Substitutions in a helical minibinder against an ESX-1 secretion-associated protein

The starting design was a 76-residue minibinder of three helices, and it had no reliably predicted way of sitting on its target, an ESX-1 secretion-associated protein from Actinoplanes, or possibly one domain of that protein.

The target sequence was: MSQPTPDEVRVATDALRTESGTWNNQSDTTKALSAKTATLEFGRLEAGLFQMMVGPYNDVIHAVTARANEGVTAMKEIADTLHQAADTYEQEDRAGAHRIKNVY

The binder began as: DEEMLRALIRMAKENPEESFRAYTRARDLLEELEETLKELLSIIGGILSEEGRREIESAIKAARRLREIFEKALKA

This is the structural model for those sequences.
Amino acid sequence: MSQPTPDEVRVATDALRTESGTWNNQSDTTKALSAKTATLEFGRLEAGLFQMMVGPYNDVIHAVTARANEGVTAMKEIADTLHQAADTYEQEDRAGAHRIKNVY
Amino acid sequence: DEEMLRALIRMAKENPEESFRAYTRARDLLEELEETLKELLSIIGGILSEEGRREIESAIKAARRLREIFEKALKA
């Protein structure tokens, strides 16, 4: 397999950074949805009206927010991994450019 | 379920204006919860364990079931 050109490395690096950004955006959206879900707990006034269901309902809200927060963390880790991969490719491209420049 | 619906209908007969506002708000909150949970599942469903995915799916079903109870109470 021949060595990639500088344009091929740049395109691959741009794709990794774009995908990392997408995962970060999806993580931020998930965090907002988790926060939104937490606000949907029945409060003290609703408890006065719907007493029998407040406990079970709030348990569901807590379980969902916990799963969402796990998702936020996992998506951030994916985003960080892709960002780090892009940085590594840029570092190798700069090293390759230096070697080519020095030969000439 | 049926017991909860009967209690809601009884409250609506005793306090029509307050119950209408409370039940409308509860229905709207549960509709928003159902939609929020569906969006959440679409984003993180592939990352969650099967157990975690089932928890969110169960929460969606519970929100839908409760919303339907308030809708029935509003129609009565």

All the structures and outcomes here were computed, not measured, and real binding may differ. Each candidate was made from the best design up to that point, called the template, and compared with it. Substitutions always refer to the binder.

We begin in the first helix, where A7E left predicted affinity about the same. The binder's placement was uncertain with either alanine or glutamate, so there were no dependable contacts to compare, and the starting design remained the template.

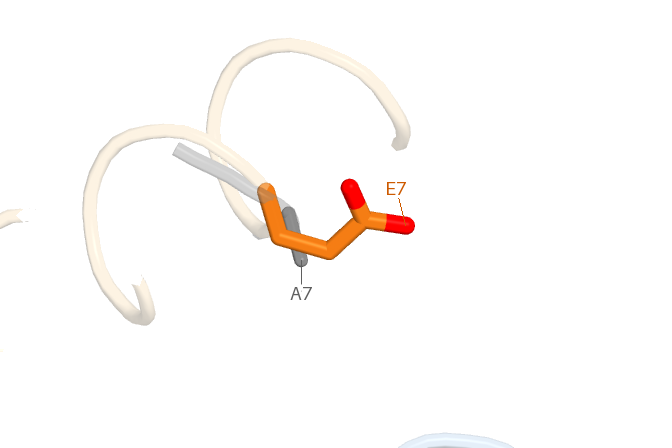
A7E, with no target residue near enough to draw; in the close-ups the old side chain is gray, the new one orange and target residues blue. Each close-up shows one of several predicted models, with close polar atoms joined by dashes; the text follows the consensus of the predictions, so the two can differ.

L8I, one position along, was computed to be neutral. Moving the branch point of this hydrophobic side chain did not settle the binder onto the target, and the leucine stayed.

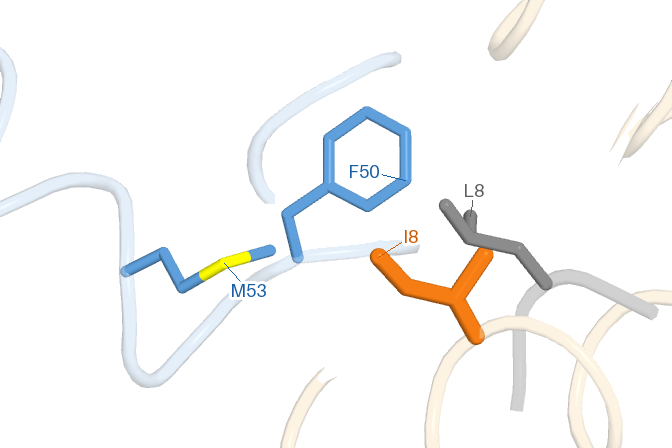
L8I, shown with target F50 and M53.

In the third helix, L66Y was predicted to improve binding. The binder now took up a defined position, with the tyrosine lying against target M53. An aromatic ring offers a flexible methionine a broader face than leucine does, which may have helped anchor the complex. This candidate became the template.

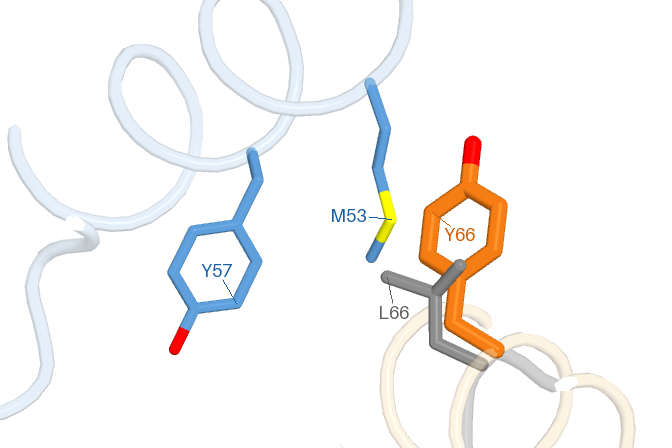
L66Y, shown with target M53 and Y57.

A7E, T36I and S58R together brought a predicted gain. In the second helix, threonine 36 had touched target L33, and isoleucine reached target K36 as well, plausibly because a wholly nonpolar side chain suits both a leucine and the carbon stem of a lysine. Positions 7 and 58 made no consistent contact before or after, while binder I56 came to rest on target V64 and R67. The credit could not be divided, and all three substitutions were carried forward.

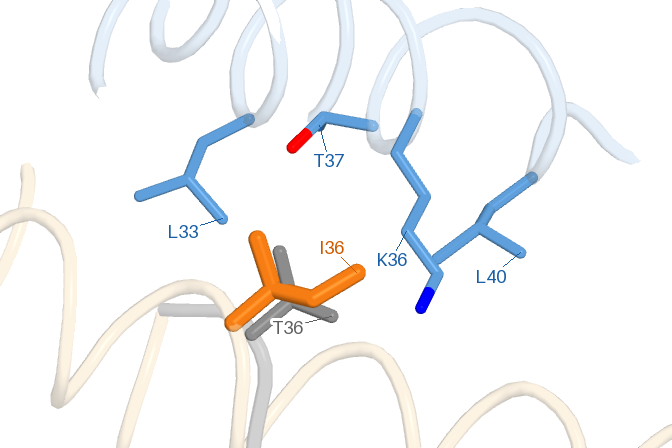
T36I, shown with target L33, K36, T37 and L40.

A59L, in the third helix, was computed to be unfavorable. The alanine had only grazed target V60 and V64, and with leucine the binder's placement became uncertain. What looked like spare room was perhaps too narrow for a larger side chain, and alanine was retained.

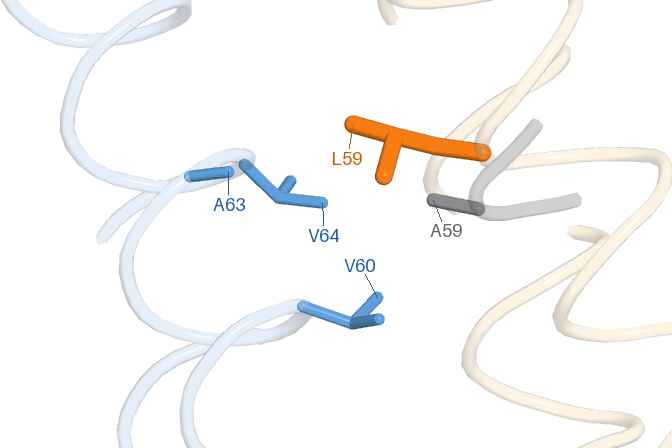
A59L, shown with target V60, A63 and V64.

With Y66L, predicted affinity fell sharply. The tyrosine's contact with target M53 disappeared, and so did any well-defined docking. Even with the other accepted substitutions present, the modelled complex depended on this residue, so the template kept it.

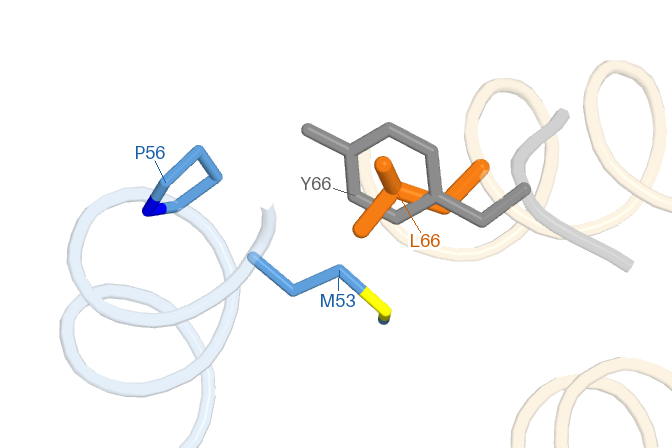
Y66L, shown with target M53 and P56.

I47M, in the second helix, was predicted to impair binding. Methionine kept the isoleucine's contacts with target W23 and M75 and added target A74, but binder I56 lost its hold on target V64. The longer, more flexible chain may have shifted how the helices sat. Touching more of the target locally was not enough, and isoleucine stayed.

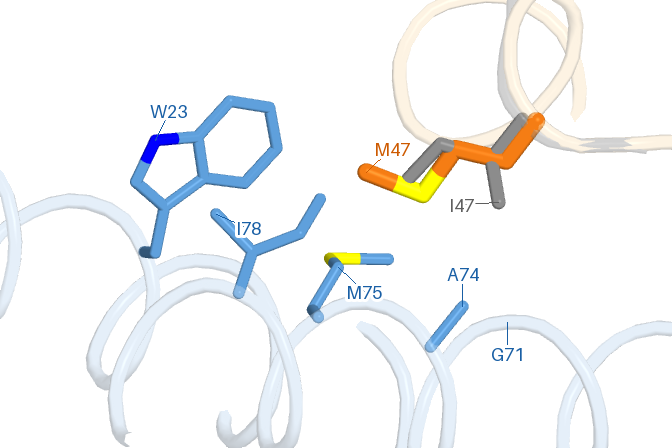
I47M, shown with target W23, G71, A74 and M75.

E18D, near the start of the same helix, made little predicted difference. Glutamate had leaned on target L49, which the shorter aspartate only brushed. Binder M4 also parted from target M52, and binder I56 from target V64. These contacts seemed dispensable in this candidate, but the template did not change.

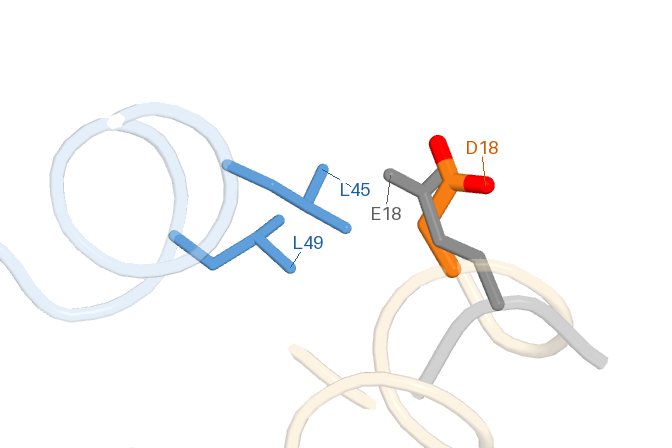
E18D, shown with target L45 and L49.

The combination of E18L, L30Y and E32Y was predicted to be very harmful. In the template, binder E18 touched target L49, binder L30 lay against target Y57, and binder E32 formed a salt bridge with target K36. The candidate could no longer be placed with confidence. Crowding by the tyrosines or the loss of charge pairing might have been responsible, though no single substitution could be blamed. None was kept.

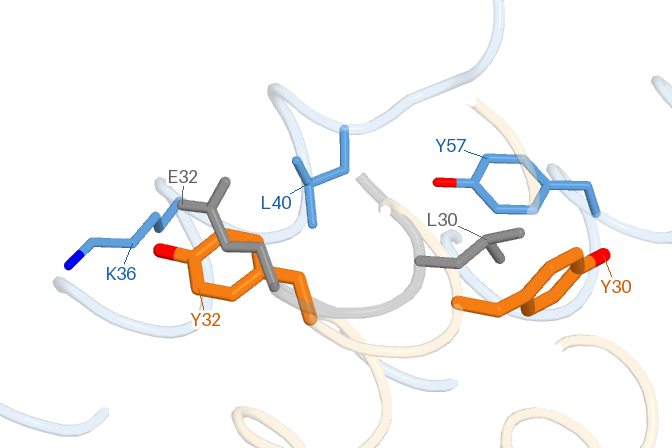
E32Y and L30Y, shown with target K36, L40 and Y57.

L29K, in the middle of the second helix, produced a large predicted gain. Leucine had rested on target L40 and F42. Lysine preserved both contacts, and added a hydrogen bond to the backbone of target E41 and a salt bridge with target E46. The likely lesson is that a hydrophobic patch with an acidic rim suits a residue with a nonpolar stem and a positive tip. This became the new template.

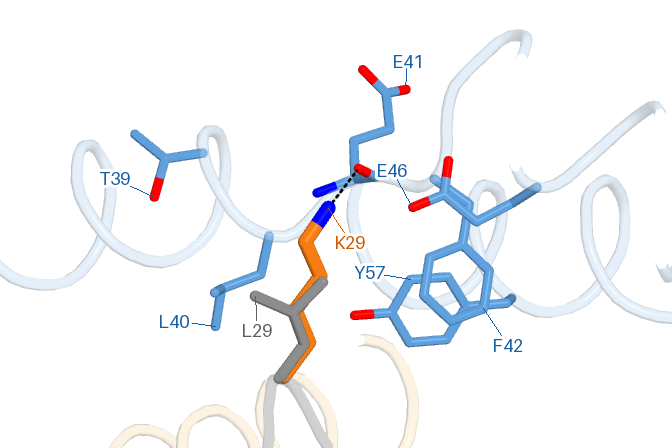
L29K, shown with target L40, E41, F42 and E46.

Farther along that helix, I44Q gave a predicted loss. Isoleucine had sat against target T30 and M75. Glutamine kept M75 and hydrogen-bonded to the backbone of target R67, but let go of T30. Binder L48 gained contact with target R67, while binder I56 left target V64. The new hydrogen bond apparently did not repay the lost nonpolar packing, and the substitution was dropped.

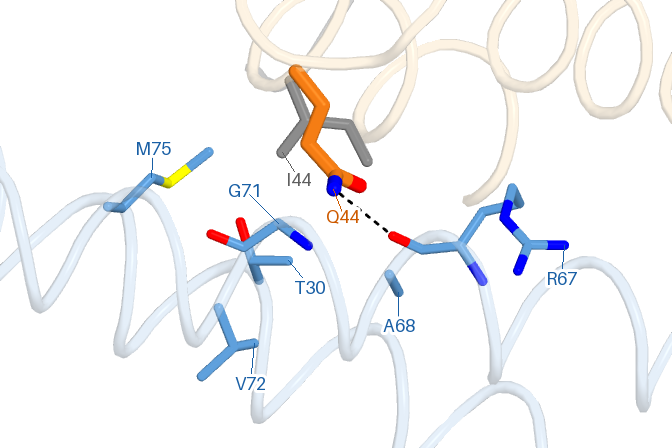
I44Q, shown with target T30, R67 and M75.

L33F was predicted to be harmless, but no improvement. The binder's leucine already met target L40, Y57 and I61, and phenylalanine extended this to target T37, V60 and V64. The site evidently had room for a ring, although the contacts did not explain why wider coverage brought no benefit. Leucine remained.

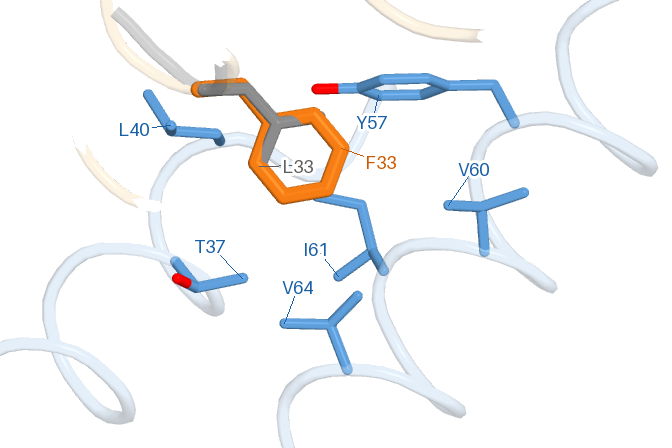
L33F, shown with target T37, L40, Y57, V60, I61 and V64.

Predicted affinity held steady with E39Q. Glutamate and glutamine both lay against target L33, suggesting that their shared carbon stem mattered more than the charge. The template was unchanged.

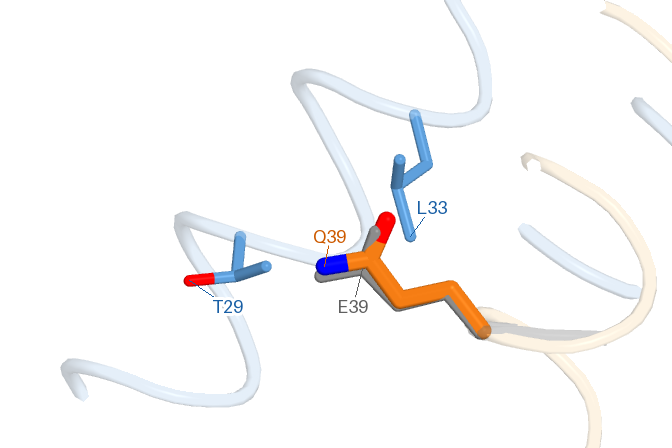
E39Q, shown with target T29 and L33.

E18M, G52E and E55M together were computed to be unfavorable. Methionine 18 only skimmed target L49. In the third helix, methionine 55 kept target A63 but gave up the glutamate's salt bridge with target R67. Glutamate 52 paired with that arginine, which glycine had scarcely reached, but it also came close to the like charge of target E70.

Elsewhere, binder A26 gained target F50, binder K29 lost its salt bridge with target E46, and binder I56 left target V64 and R67. Repulsion and looser packing may both have contributed, and the set was discarded.

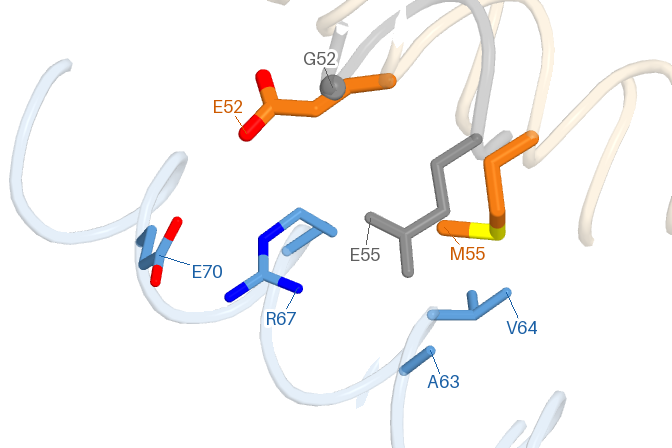
E55M and G52E, shown with target A63, V64, R67 and E70.

E32A, L33V and I43L, all in the second helix, caused a steep predicted loss. Alanine 32 gave up the salt bridge with target K36 and hardly reached target L40. Valine 33 kept target L40 and I61 but lost Y57. At position 43, leucine kept target T29 but lost the isoleucine's contacts with target Q26 and M75. Binder A26 picked up target F50, yet the combined thinning along the helix probably outweighed that. The template stood.

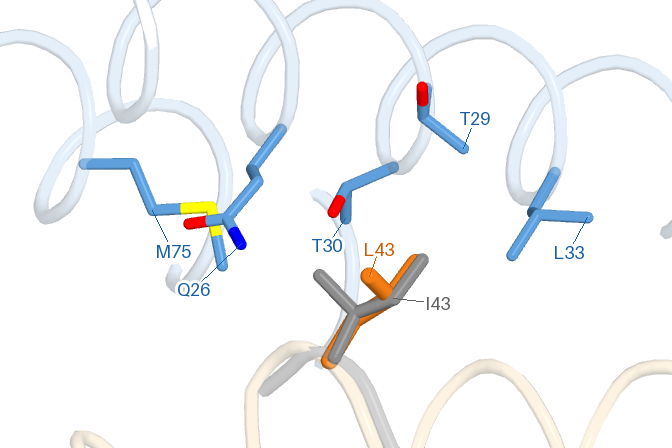
I43L, shown with target Q26, T29 and M75.

N15H, in the loop between the first two helices, was predicted to be helpful. Neither asparagine nor histidine touched the target consistently, so the contacts offered no explanation. An effect on the loop's own shape was possible, and the histidine was carried forward.

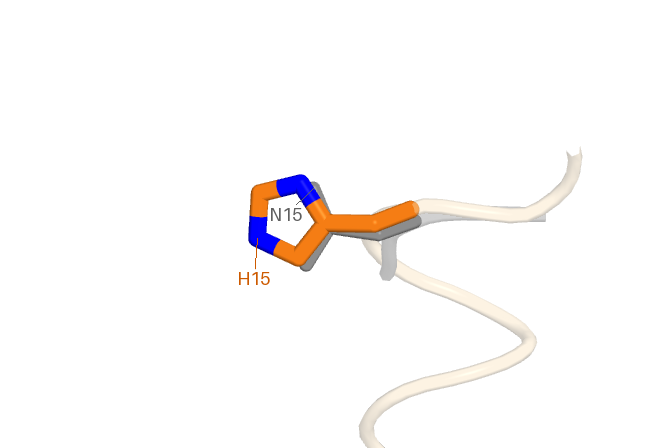
N15H, with no target residue near enough to draw.

E32G, L37Y and E55A were computed to be strongly unfavorable as a group. Glycine 32 nearly lost touch with target L40, and tyrosine 37 met target V64 just as leucine had. Alanine 55 gave up target A63 and the salt bridge with target R67. Binder L33 and I36 gained target T37, binder L40 traded target A68 for T30, and binder I56 left target V64. Lost charge pairing, a bulky ring and a helix-weakening glycine were all plausible causes. All three substitutions were set aside.

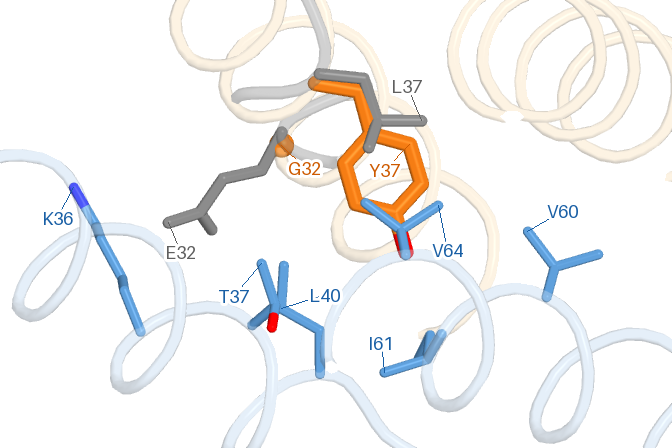
L37Y and E32G, shown with target K36, T37, L40 and V64.

M11A, K13R and Y23F left predicted binding essentially unchanged. Alanine 11 still touched target L49, and position 13 had no lasting contact with either side chain. Phenylalanine 23 met target F50 as tyrosine had, suggesting that the hydroxyl was not essential. Binder E7 gained contact with target F50 and hydrogen bonds to the backbone of target Q51 and M52, while binder L8 lost target M53. These shifts may have offset one another, and the template was retained.

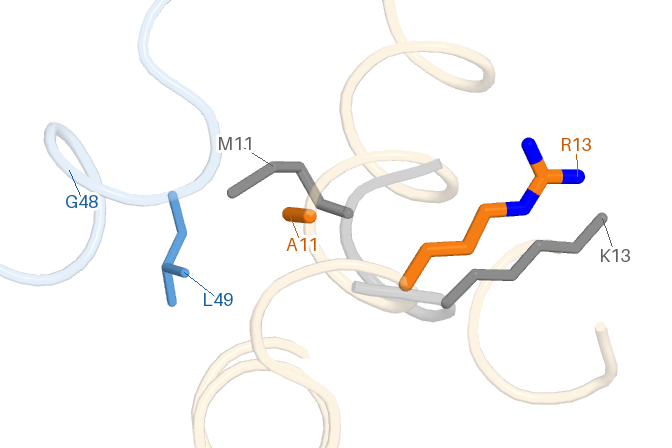
M11A and K13R, shown with target G48 and L49.

K61R, in the third helix, was predicted to be neutral. One positive side chain replaced another, and neither engaged the target steadily. Lysine stayed.

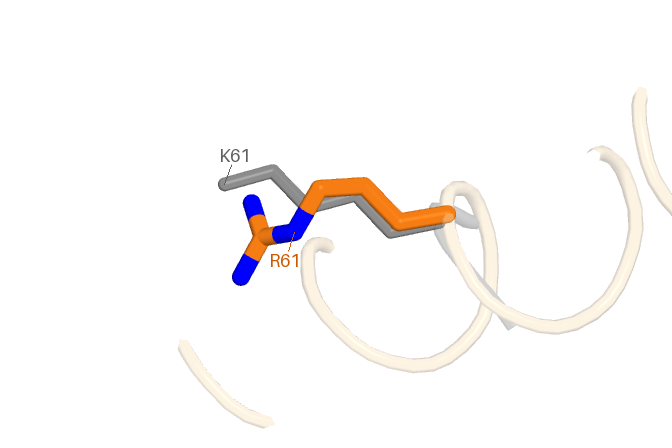
K61R, with no target residue near enough to draw.

The best design overall therefore carried A7E, N15H, L29K, T36I, S58R and L66Y. It was predicted to bind far better than the starting design, with a confidently modelled interface.

Its sequence was: DEEMLRELIRMAKEHPEESFRAYTRARDKLEELEEILKELLSIIGGILSEEGRREIERAIKAARRYREIFEKALKA

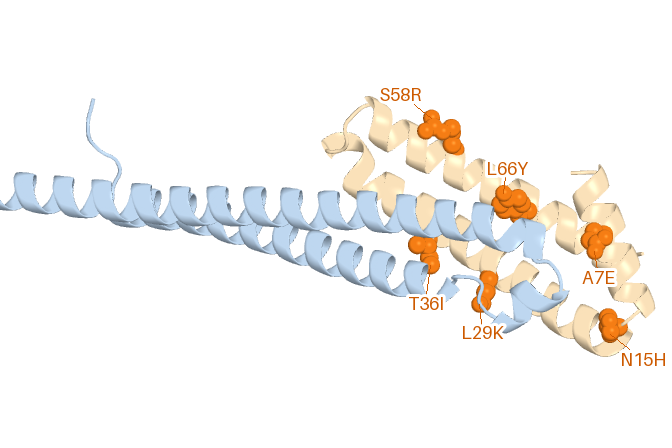
The whole final complex, with the target pale blue, the binder pale orange and side chains that differ from the start as orange spheres.

So what did this target want from a binder? The predictions favored a long, mostly hydrophobic surface with charges at its edges. Binder Y66 lay on target M53 and Y57, and tyrosine was clearly preferred to leucine there. Around it, binder F70, Y23 and the first helix covered target F42, L49, F50, M52 and M53. The other clear preference was lysine at binder position 29, spanning target L40 and F42 to reach the E41 backbone and E46.

The second helix supplied most of the remaining nonpolar surface. Binder L30 and L33 met target Y57, with phenylalanine also tolerated at 33, and binder I36 and L40 met target L33. Binder I43, I44 and I47 covered target W23, T29, T30 and M75, with isoleucine favored over glutamine at 44 and methionine at 47. On the third helix, binder I56 lay on target V64 and R67, and binder E55 paired with R67.

The predictions argued against enlarging binder A59 to leucine. More tentatively, since these changes came only in combinations, they argued against removing the glutamates at binder positions 32 and 55, shrinking binder L33, or placing an acid near target E70. Extra contacts alone were a poor guide, and the predictions favored side chains that fitted their own patch while preserving the packing around them.